# A nanobody against a CUB domain, swap by swap

A methionine, with its long, flexible, sulfur-containing side chain, sits on a strand near the start of this CUB domain from human CUB and sushi domain-containing protein 3. Our binder, a 122-residue nanobody, is modelled against that strand and its neighbours. Every structure and outcome here is computed, and none has been checked by experiment.

The target: CLSNFTAPMGTVLSPDYPEGYGNNLNCIWTIISDPGSRIHLSFNDFDLESQFDFLAVKDGDSPESPILGTFTGAEVPSHLTSNSHILRLEFQADHSMSGRGFNITYNTF

The starting nanobody: QVQLVESGGGSVQPGGSLRLSCVVSGYTYIRKLTGWFRQVPGKGLEWVSGIRGDTGRTYYADSVKGRFTISQDNAKNTVYLQMNSLKPEDTAMYYCAAPLVDLSTGEPYNYWGKGTQVTVSS

Structure prediction before any mutation:
């Protein structure tokens, strides 16, 4: 899955949340706000297969953008705030078991 | 202190309409963005719609486009959500929210109302 979000607020859900995401996923979500604004993420729920499935949050629109955090397992991450007007979320799930997924709220400010 | 107070919820049959209101008080300079979210039992929080108070630009989740209309009355510091063609899956607690910056810390902070219940059932 590959999506751009341009609304100033929204919800990012893993595939099939909360029933469970599948295997062999490589999802990229990009949140694009107006220049000069920043983006805030709040994690409402988070449950990934620990050490196999990962969500990386990057500050910018490139795979090489600075990583704000890389998350796995069932501990709900702390909220994050970008330094730029773009956040990139990369979700990788391999062929193993899967979890419930995640529910993320974002807003710009 | 910023407060958001929702109203207008209730019970309707499928195909019905409701109009939600969100009255924002406490700050007059910061109405840049106000939005609606809903909490569906067992499904978690879902963004519904947003409006920029300074430009009037509106935004909708795909699940509500064409059925819901967000609007504002800046003289009353009120944001409205007109919900038409309601479906049972629209049943949820609806919250309005205003993302703001905490002046003492500089960190973003979302102000939320207490919610208003919308129930769509026959």
């Amino acid at each position: 899955c590959l999506s751009n979000f341009t609304a100033p607020m929204g919800t990012v859900l893993s595939p099939d949340y909360p029933e469970g995401y599948g295997n062999n996923l490589n999802c990229i979500w990009t949140i694009i706000s107006d220049p000069g604004s920043r983006i805030h993420l709040s994690f409402n729920d988070f449950d990934l297969e620990s050490q196999f499935d990962f969500l990386a949050v990057k500050d910018g629109d490139s795979p090489e953008s600075p990583i704000l955090g890389t998350f796995t397992g069932a501990e709900v991450p702390s909220h994050l705030t970008s330094n730029s007007h773009i956040l990139r979320l990369e979700f990788q799930a391999d062929h193993s078991m899967s979890g419930r997924g995640f529910n993320i709220t974002y807003n710009t400010f | 202190q910023v407060q958001l107070v929702e109203s207008g919820g209730g019970s309707v049959q499928p195909g019905g309409s409701l109009r939600l209101s969100c009255v924002v008080s406490g700050y007059t300079y910061i109405r840049k963005l106000t939005g609606w979210f809903r909490q569906v039992p067992g499904k978690g929080l879902e963004w519904v719609s947003g409006i920029r108070g300074d430009t009037g630009r509106t935004y909708y989740a795909d699940s509500v486009k064409g059925r819901f209309t967000i609007s504002q009355d800046n003289a009353k510091n009120t944001v409205y959500l007109q919900m038409n063609s309601l479906k049972p899956e629209d049943t949820a607690m609806y919250y309005c929210a205003a993302p703001l910056v905490d002046l003492s810390t500089g960190e973003p902070y979302n102000y939320w109302g207490k919610g208003t219940q919308v129930t769509v059932s026959s």

Residues are numbered sequentially along each chain, without an antibody numbering scheme. Each candidate is made from, and compared with, the parent sequence, meaning the best design up to that point.

## Around the target's Pro8 and Met9

In the binder's CDR2 loop, Arg52 rests against the target's Pro8 and hydrogen-bonds to its Thr108. Is the p.Arg52Asn version predicted to be a better binder than the parent sequence?

No, they are about on par, and the parent stays. Asn52 finds no stable partner, while the binder's framework Trp47 adds side-chain contact with the target's Thr11. The arginine's contacts appear dispensable.

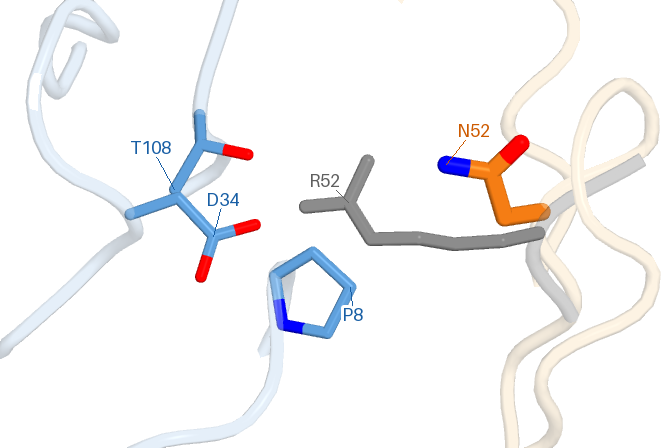
The p.Arg52Asn swap near Pro8, Asp34 and Thr108, with the old side chain gray, the new one orange and target residues blue. These views use one predicted model apiece and draw its polar contacts as dashes; the text follows the consensus of the predictions, so the two can differ.

Gly35, in the binder's CDR1, only grazes the target's Met9. Is it fair to say that p.Gly35Tyr outperforms the parent in predicted binding?

No, it underperforms by a wide margin, with no reliable bound structure. Glycine has no side chain, and there may be no room for a ring so close to the methionine.

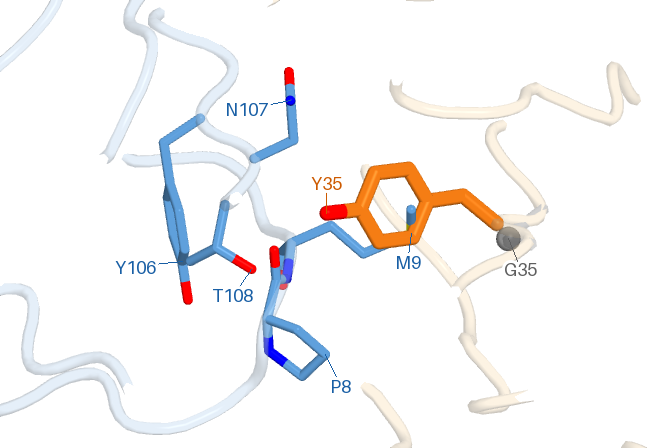
The p.Gly35Tyr swap laid onto the parent's pose, with target Pro8, Met9, Tyr106, Asn107 and Thr108.

The binder's CDR3 residue Pro99 contacts the target's Met9 and Asn107. Would you rate p.Pro99Ala positive, negative or null for predicted affinity?

Negative, most likely. Ala99 keeps only Asn107, and the framework contacts shuffle. The binder's Phe37, Leu45 and Trp47 pick up the target's Gly10, Thr11 and Pro8, respectively, but lose Thr105, a backbone hydrogen bond to Asn103, and Gly10. Alanine may offer too little nonpolar bulk to steady the interface.

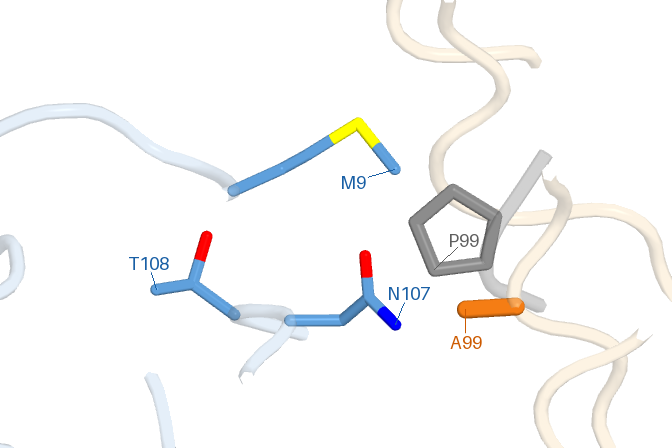
The p.Pro99Ala swap beside target Met9, Asn107 and Thr108.

Tyr59, in the binder's CDR2, lies against the target's Ala7 and Pro8. Does p.Tyr59Val improve predicted binding?

No, it makes it much worse, and the complex can no longer be modelled with confidence. Aromatic rings pair well with proline, and valine probably cannot replace that broad, flat face.

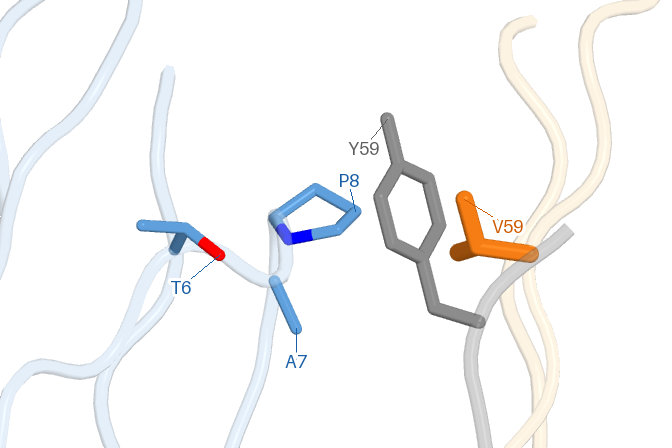
The p.Tyr59Val swap beside target Thr6, Ala7 and Pro8.

The next candidate combines p.Gly35Tyr, beside the target's Met9, with p.Val101Ala, which trims a CDR3 residue touching the target's Phe109. Is this version expected to be a better binder than the parent?

No, it is a far poorer one, with no dependable placement. Tyr35 alone produces a similar drop, so we learn little about Ala101.

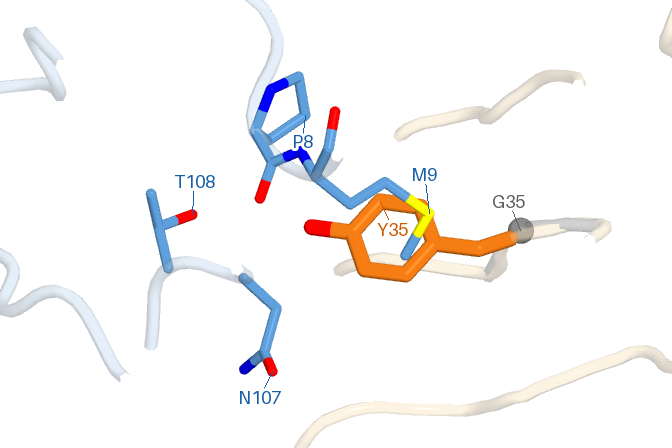
The p.Gly35Tyr swap laid onto the parent's pose, with target Pro8, Met9, Asn107 and Thr108.

Back at the binder's Pro99, which meets the target's Met9 and Asn107, is it true that p.Pro99Arg beats the parent in modelled binding?

No, it falls far behind and yields no trustworthy complex. A long, charged side chain probably suits this spot poorly, since neither neighbour offers an opposite charge.

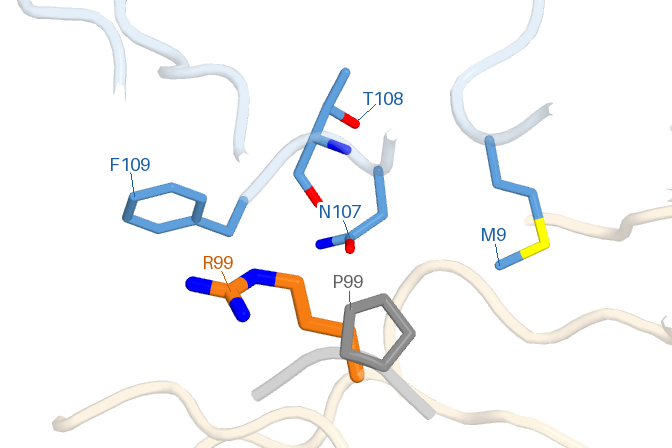
The p.Pro99Arg swap laid onto the parent's pose, with target Met9, Asn107, Thr108 and Phe109.

Two CDR2 swaps now come together: p.Arg52Val replaces the contact with the target's Pro8 and Thr108, and p.Tyr59Lys replaces the ring against its Ala7 and Pro8. Is the pair positive, negative or null for computed affinity?

Strongly negative, most likely, and the binding position becomes uncertain. The earlier single swaps make the lost tyrosine the likelier cause, but this candidate cannot separate the two.

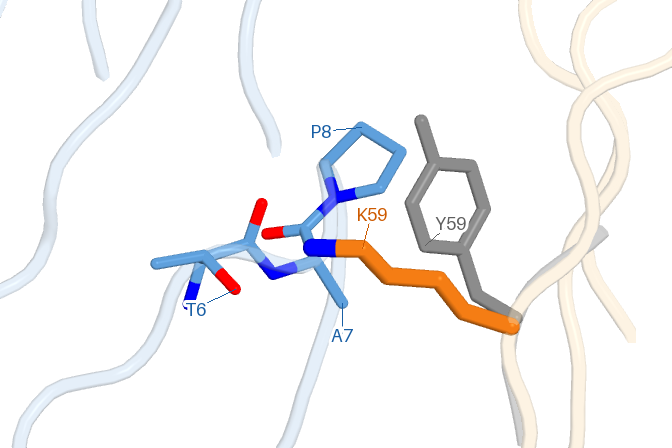
The p.Tyr59Lys swap laid onto the parent's pose, with target Thr6, Ala7 and Pro8.

## The patch around the target's Phe109

Pro108, in the binder's CDR3, nestles against the target's His40, Thr81 and Phe109. Does p.Pro108Tyr strengthen predicted binding?

No, it weakens it sharply, leaving no convincing bound arrangement. Proline is compact and restricts the backbone, so tyrosine could crowd the patch, alter the loop's shape, or both.

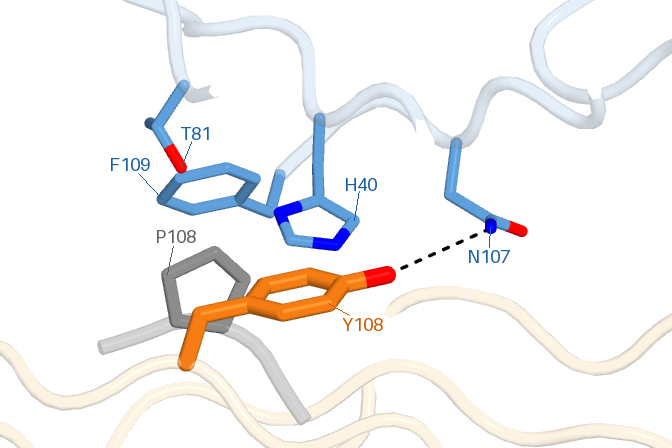
The p.Pro108Tyr swap among target His40, Thr81, Asn107 and Phe109.

## Along the target's Ala7, Pro8 and Met9

The binder's Tyr59, against the target's Ala7 and Pro8, is swapped again. Is the p.Tyr59Ile version a better binder than the parent, as modelled?

No, it is much poorer and cannot be placed reliably. Isoleucine is larger than valine and very hydrophobic, which suggests that nonpolar character is insufficient without the tyrosine's shape or reach.

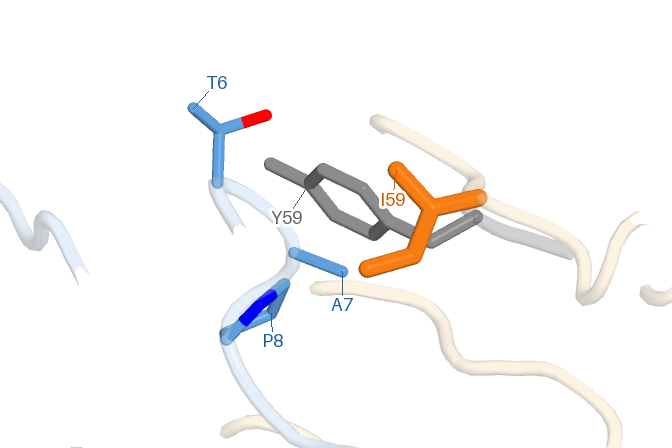
The p.Tyr59Ile swap laid onto the parent's pose, with target Thr6, Ala7 and Pro8.

Leu33, in the binder's CDR1, touches both Pro8 and Met9 of the target. Can we say that p.Leu33Phe outperforms the parent in predicted binding?

We cannot, as it does far worse and gives no credible complex. Both side chains are hydrophobic, so fit is the likely problem: a wide, rigid ring may not go where leucine does.

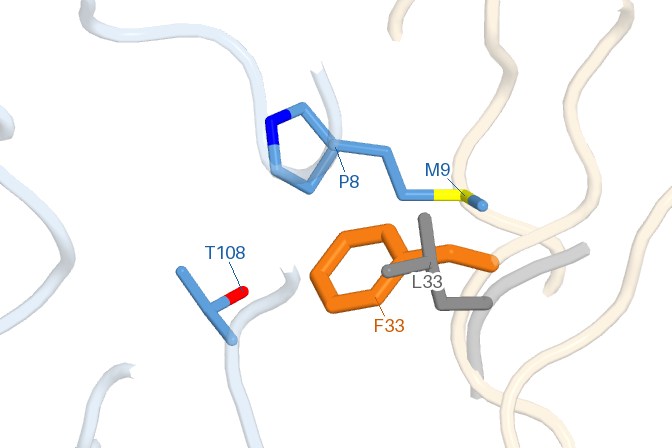
The p.Leu33Phe swap beside target Pro8, Met9 and Thr108.

Returning to the binder's Gly35, which just brushes the target's Met9, how does p.Gly35Asp rate for expected affinity?

Very negative, most likely, with no settled binding position. Aspartate is much smaller than tyrosine, so the space may be tight even for a modest side chain. Burying a charge beside methionine could add to the cost.

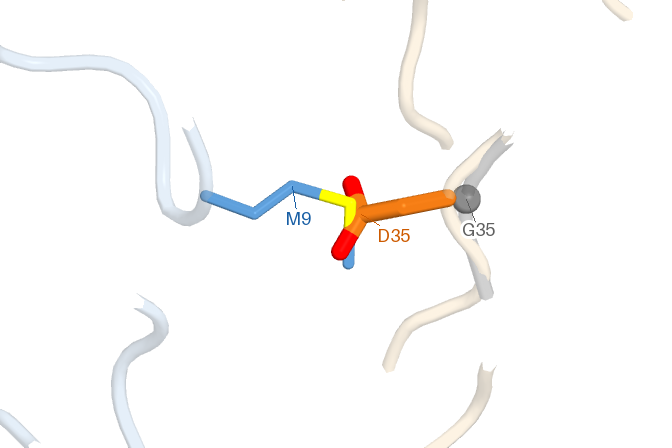
The p.Gly35Asp swap laid onto the parent's pose, with target Met9.

Another candidate pairs p.Gly35Phe, next to the target's Met9, with p.Tyr59Arg, at the contact with its Ala7 and Pro8. Do these swaps improve computed binding?

No, they make it far worse, and the pose is unreliable. Both positions have already proved sensitive, so either swap could be responsible.

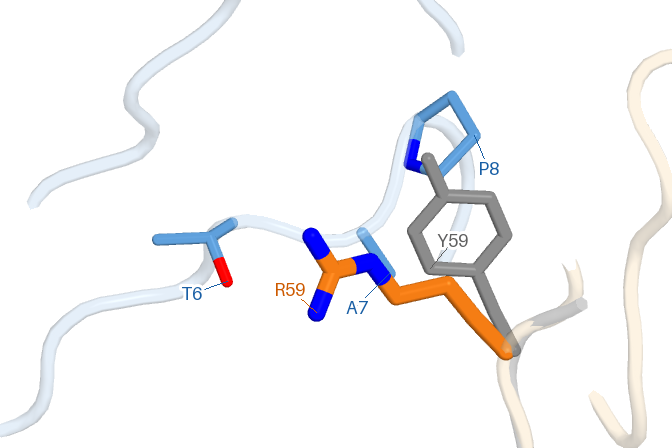
The p.Tyr59Arg swap laid onto the parent's pose, with target Thr6, Ala7 and Pro8.

## CDR2 and CDR3 across the target's strands

The binder's Arg52 meets the target's Pro8 and Thr108, while its CDR3 residue Asn110 hydrogen-bonds to the target's Asn107. Is the version with p.Arg52Lys and p.Asn110Ser predicted to be a better binder than the parent?

Yes, and it becomes the new parent sequence. Lys52 keeps Pro8 and trades the Thr108 hydrogen bond for a salt bridge with the target's Asp34, while Ser110 only skims Asn107. The charge pair is a plausible source of the gain, but neither swap is tested alone.

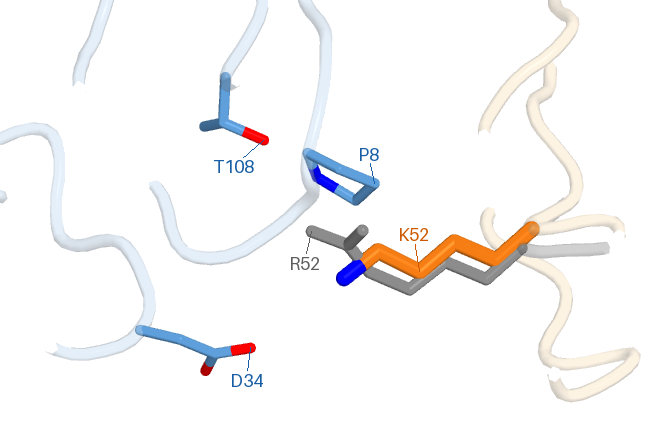
The p.Arg52Lys swap near target Pro8, Asp34 and Thr108.

In this parent, CDR2's Gly50 lightly brushes the target's Met9, and the binder's Pro108 contacts the target's His40 and Phe109. Is it accurate to say that p.Gly50Asn with p.Pro108Ala outperforms the parent in modelled binding?

No, the pair underperforms badly and produces no dependable structure of the complex. Asparagine might crowd the methionine, or alanine might loosen CDR3, and we cannot tell which matters.

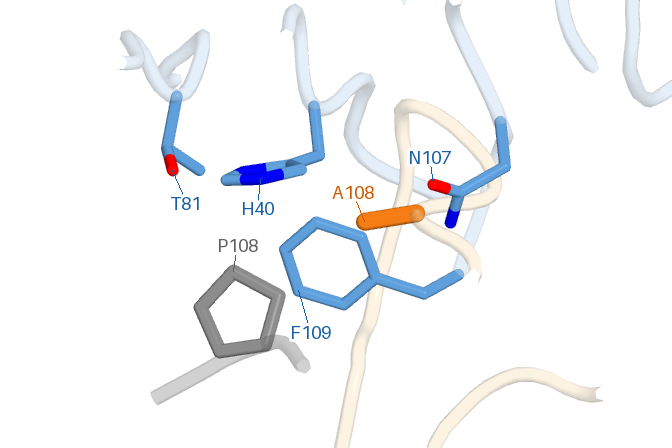
The p.Pro108Ala swap laid onto the parent's pose, with target His40, Thr81, Asn107 and Phe109.

The binder's Val101 leans on the target's Phe109. Is p.Val101Phe positive, negative or null for predicted affinity?

Null, most likely, so valine stays. Phe101 touches the same target residue and gains no other partner. There seems to be room for a ring, but little for it to add.

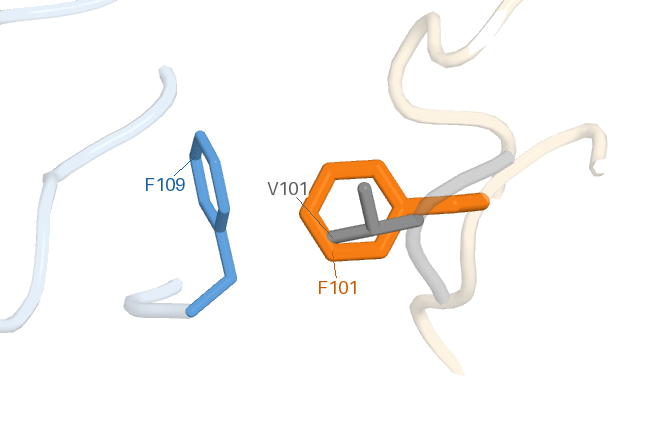
The p.Val101Phe swap beside target Phe109.

The binder's Ser110 makes only faint contact with the target's Asn107. Does p.Ser110Phe improve predicted binding?

Yes, and the swap is carried forward. Phe110 spreads across the target's Thr105, Tyr106 and Asn107. The binder's Phe37 and Trp47 also gain the target's Thr11, and its Glu107 reaches the target's His79, although Val101 lets go of Phe109. The ring probably covers strand surface that serine leaves open.

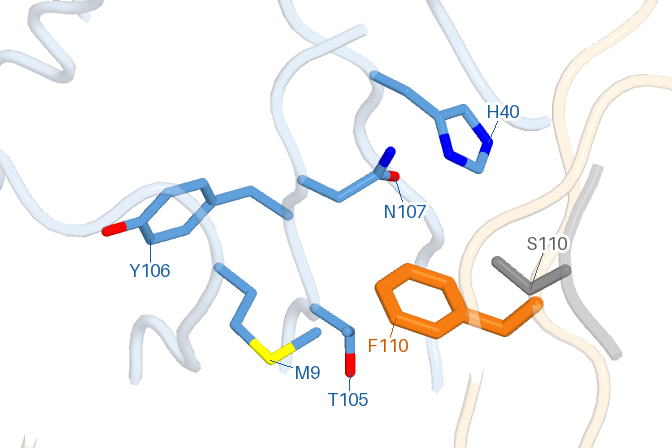
The p.Ser110Phe swap among target Met9, His40, Thr105, Tyr106 and Asn107.

With Phe110 in place, the binder's Pro99 still contacts the target's Met9 and Asn107. Is the p.Pro99Leu version expected to be a better binder than the parent?

Yes, and it takes over as the parent. Leu99 shifts to the target's Phe109, while the binder's Phe110 gains Met9 and its framework Trp112 gains Thr105. The binder's Glu107 loses His79, and its Pro108 loses His40 and Thr81. Leucine probably supplies nonpolar reach that alanine lacks, without arginine's charge, though those swaps were made in an earlier parent.

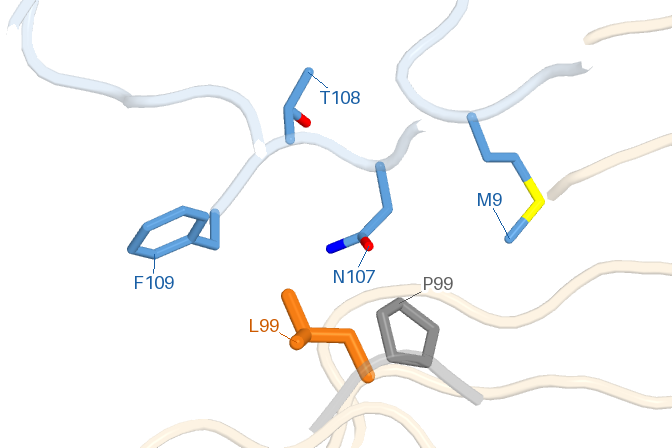
The p.Pro99Leu swap beside target Met9, Asn107, Thr108 and Phe109.

## The whole interface

That last candidate is the best overall, carrying p.Arg52Lys, p.Pro99Leu and p.Asn110Phe (by way of serine). It is predicted to bind far better than the starting nanobody, with a confidently modelled interface.

Its sequence: QVQLVESGGGSVQPGGSLRLSCVVSGYTYIRKLTGWFRQVPGKGLEWVSGIKGDTGRTYYADSVKGRFTISQDNAKNTVYLQMNSLKPEDTAMYYCAALLVDLSTGEPYFYWGKGTQVTVSS

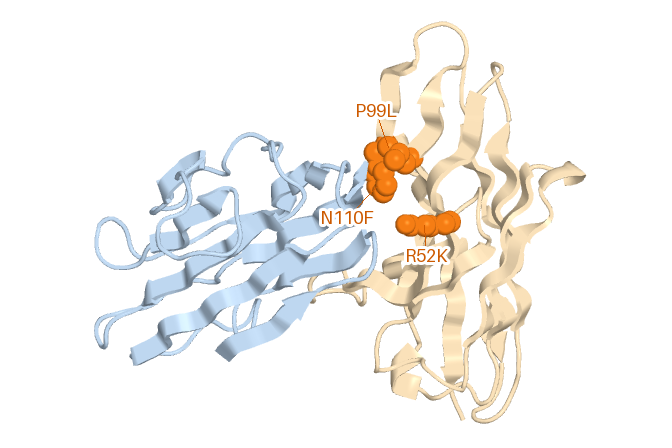
The whole final complex, with the target pale blue, the binder pale orange and side chains that differ from the start as orange spheres.

The predictions favor a close, nonpolar enclosure for the target's Met9, supplied by the binder's Leu33, Phe37, Trp47 and Phe110. Backbone hydrogen bonds from the binder's Leu45 and Trp47 hold the target's Asn103 and Thr11, and its Trp112 covers Thr105. At the edges, the binder's Lys52 and Lys43 pair with the target's Asp34 and Glu19, although the separate value of these salt bridges is untested.

They also favor tyrosine at binder position 59 against the target's Ala7 and Pro8, a leucine-sized hydrophobe at 99 reaching its Phe109, and an aromatic ring at 110 over its Met9 and Asn107. Position 101 accepts valine or phenylalanine about equally.

The modelled results argue against adding a side chain at binder position 35, enlarging Leu33 to a ring, replacing Tyr59 with a branched aliphatic residue, or putting alanine or arginine at 99. Pro108 is safest kept, even though its contacts fade in the final design, and so is Gly50, on weaker evidence. Extra bulk is favored where it can cover the target's strands from CDR3, and disfavored where CDR1 already fits closely around the methionine.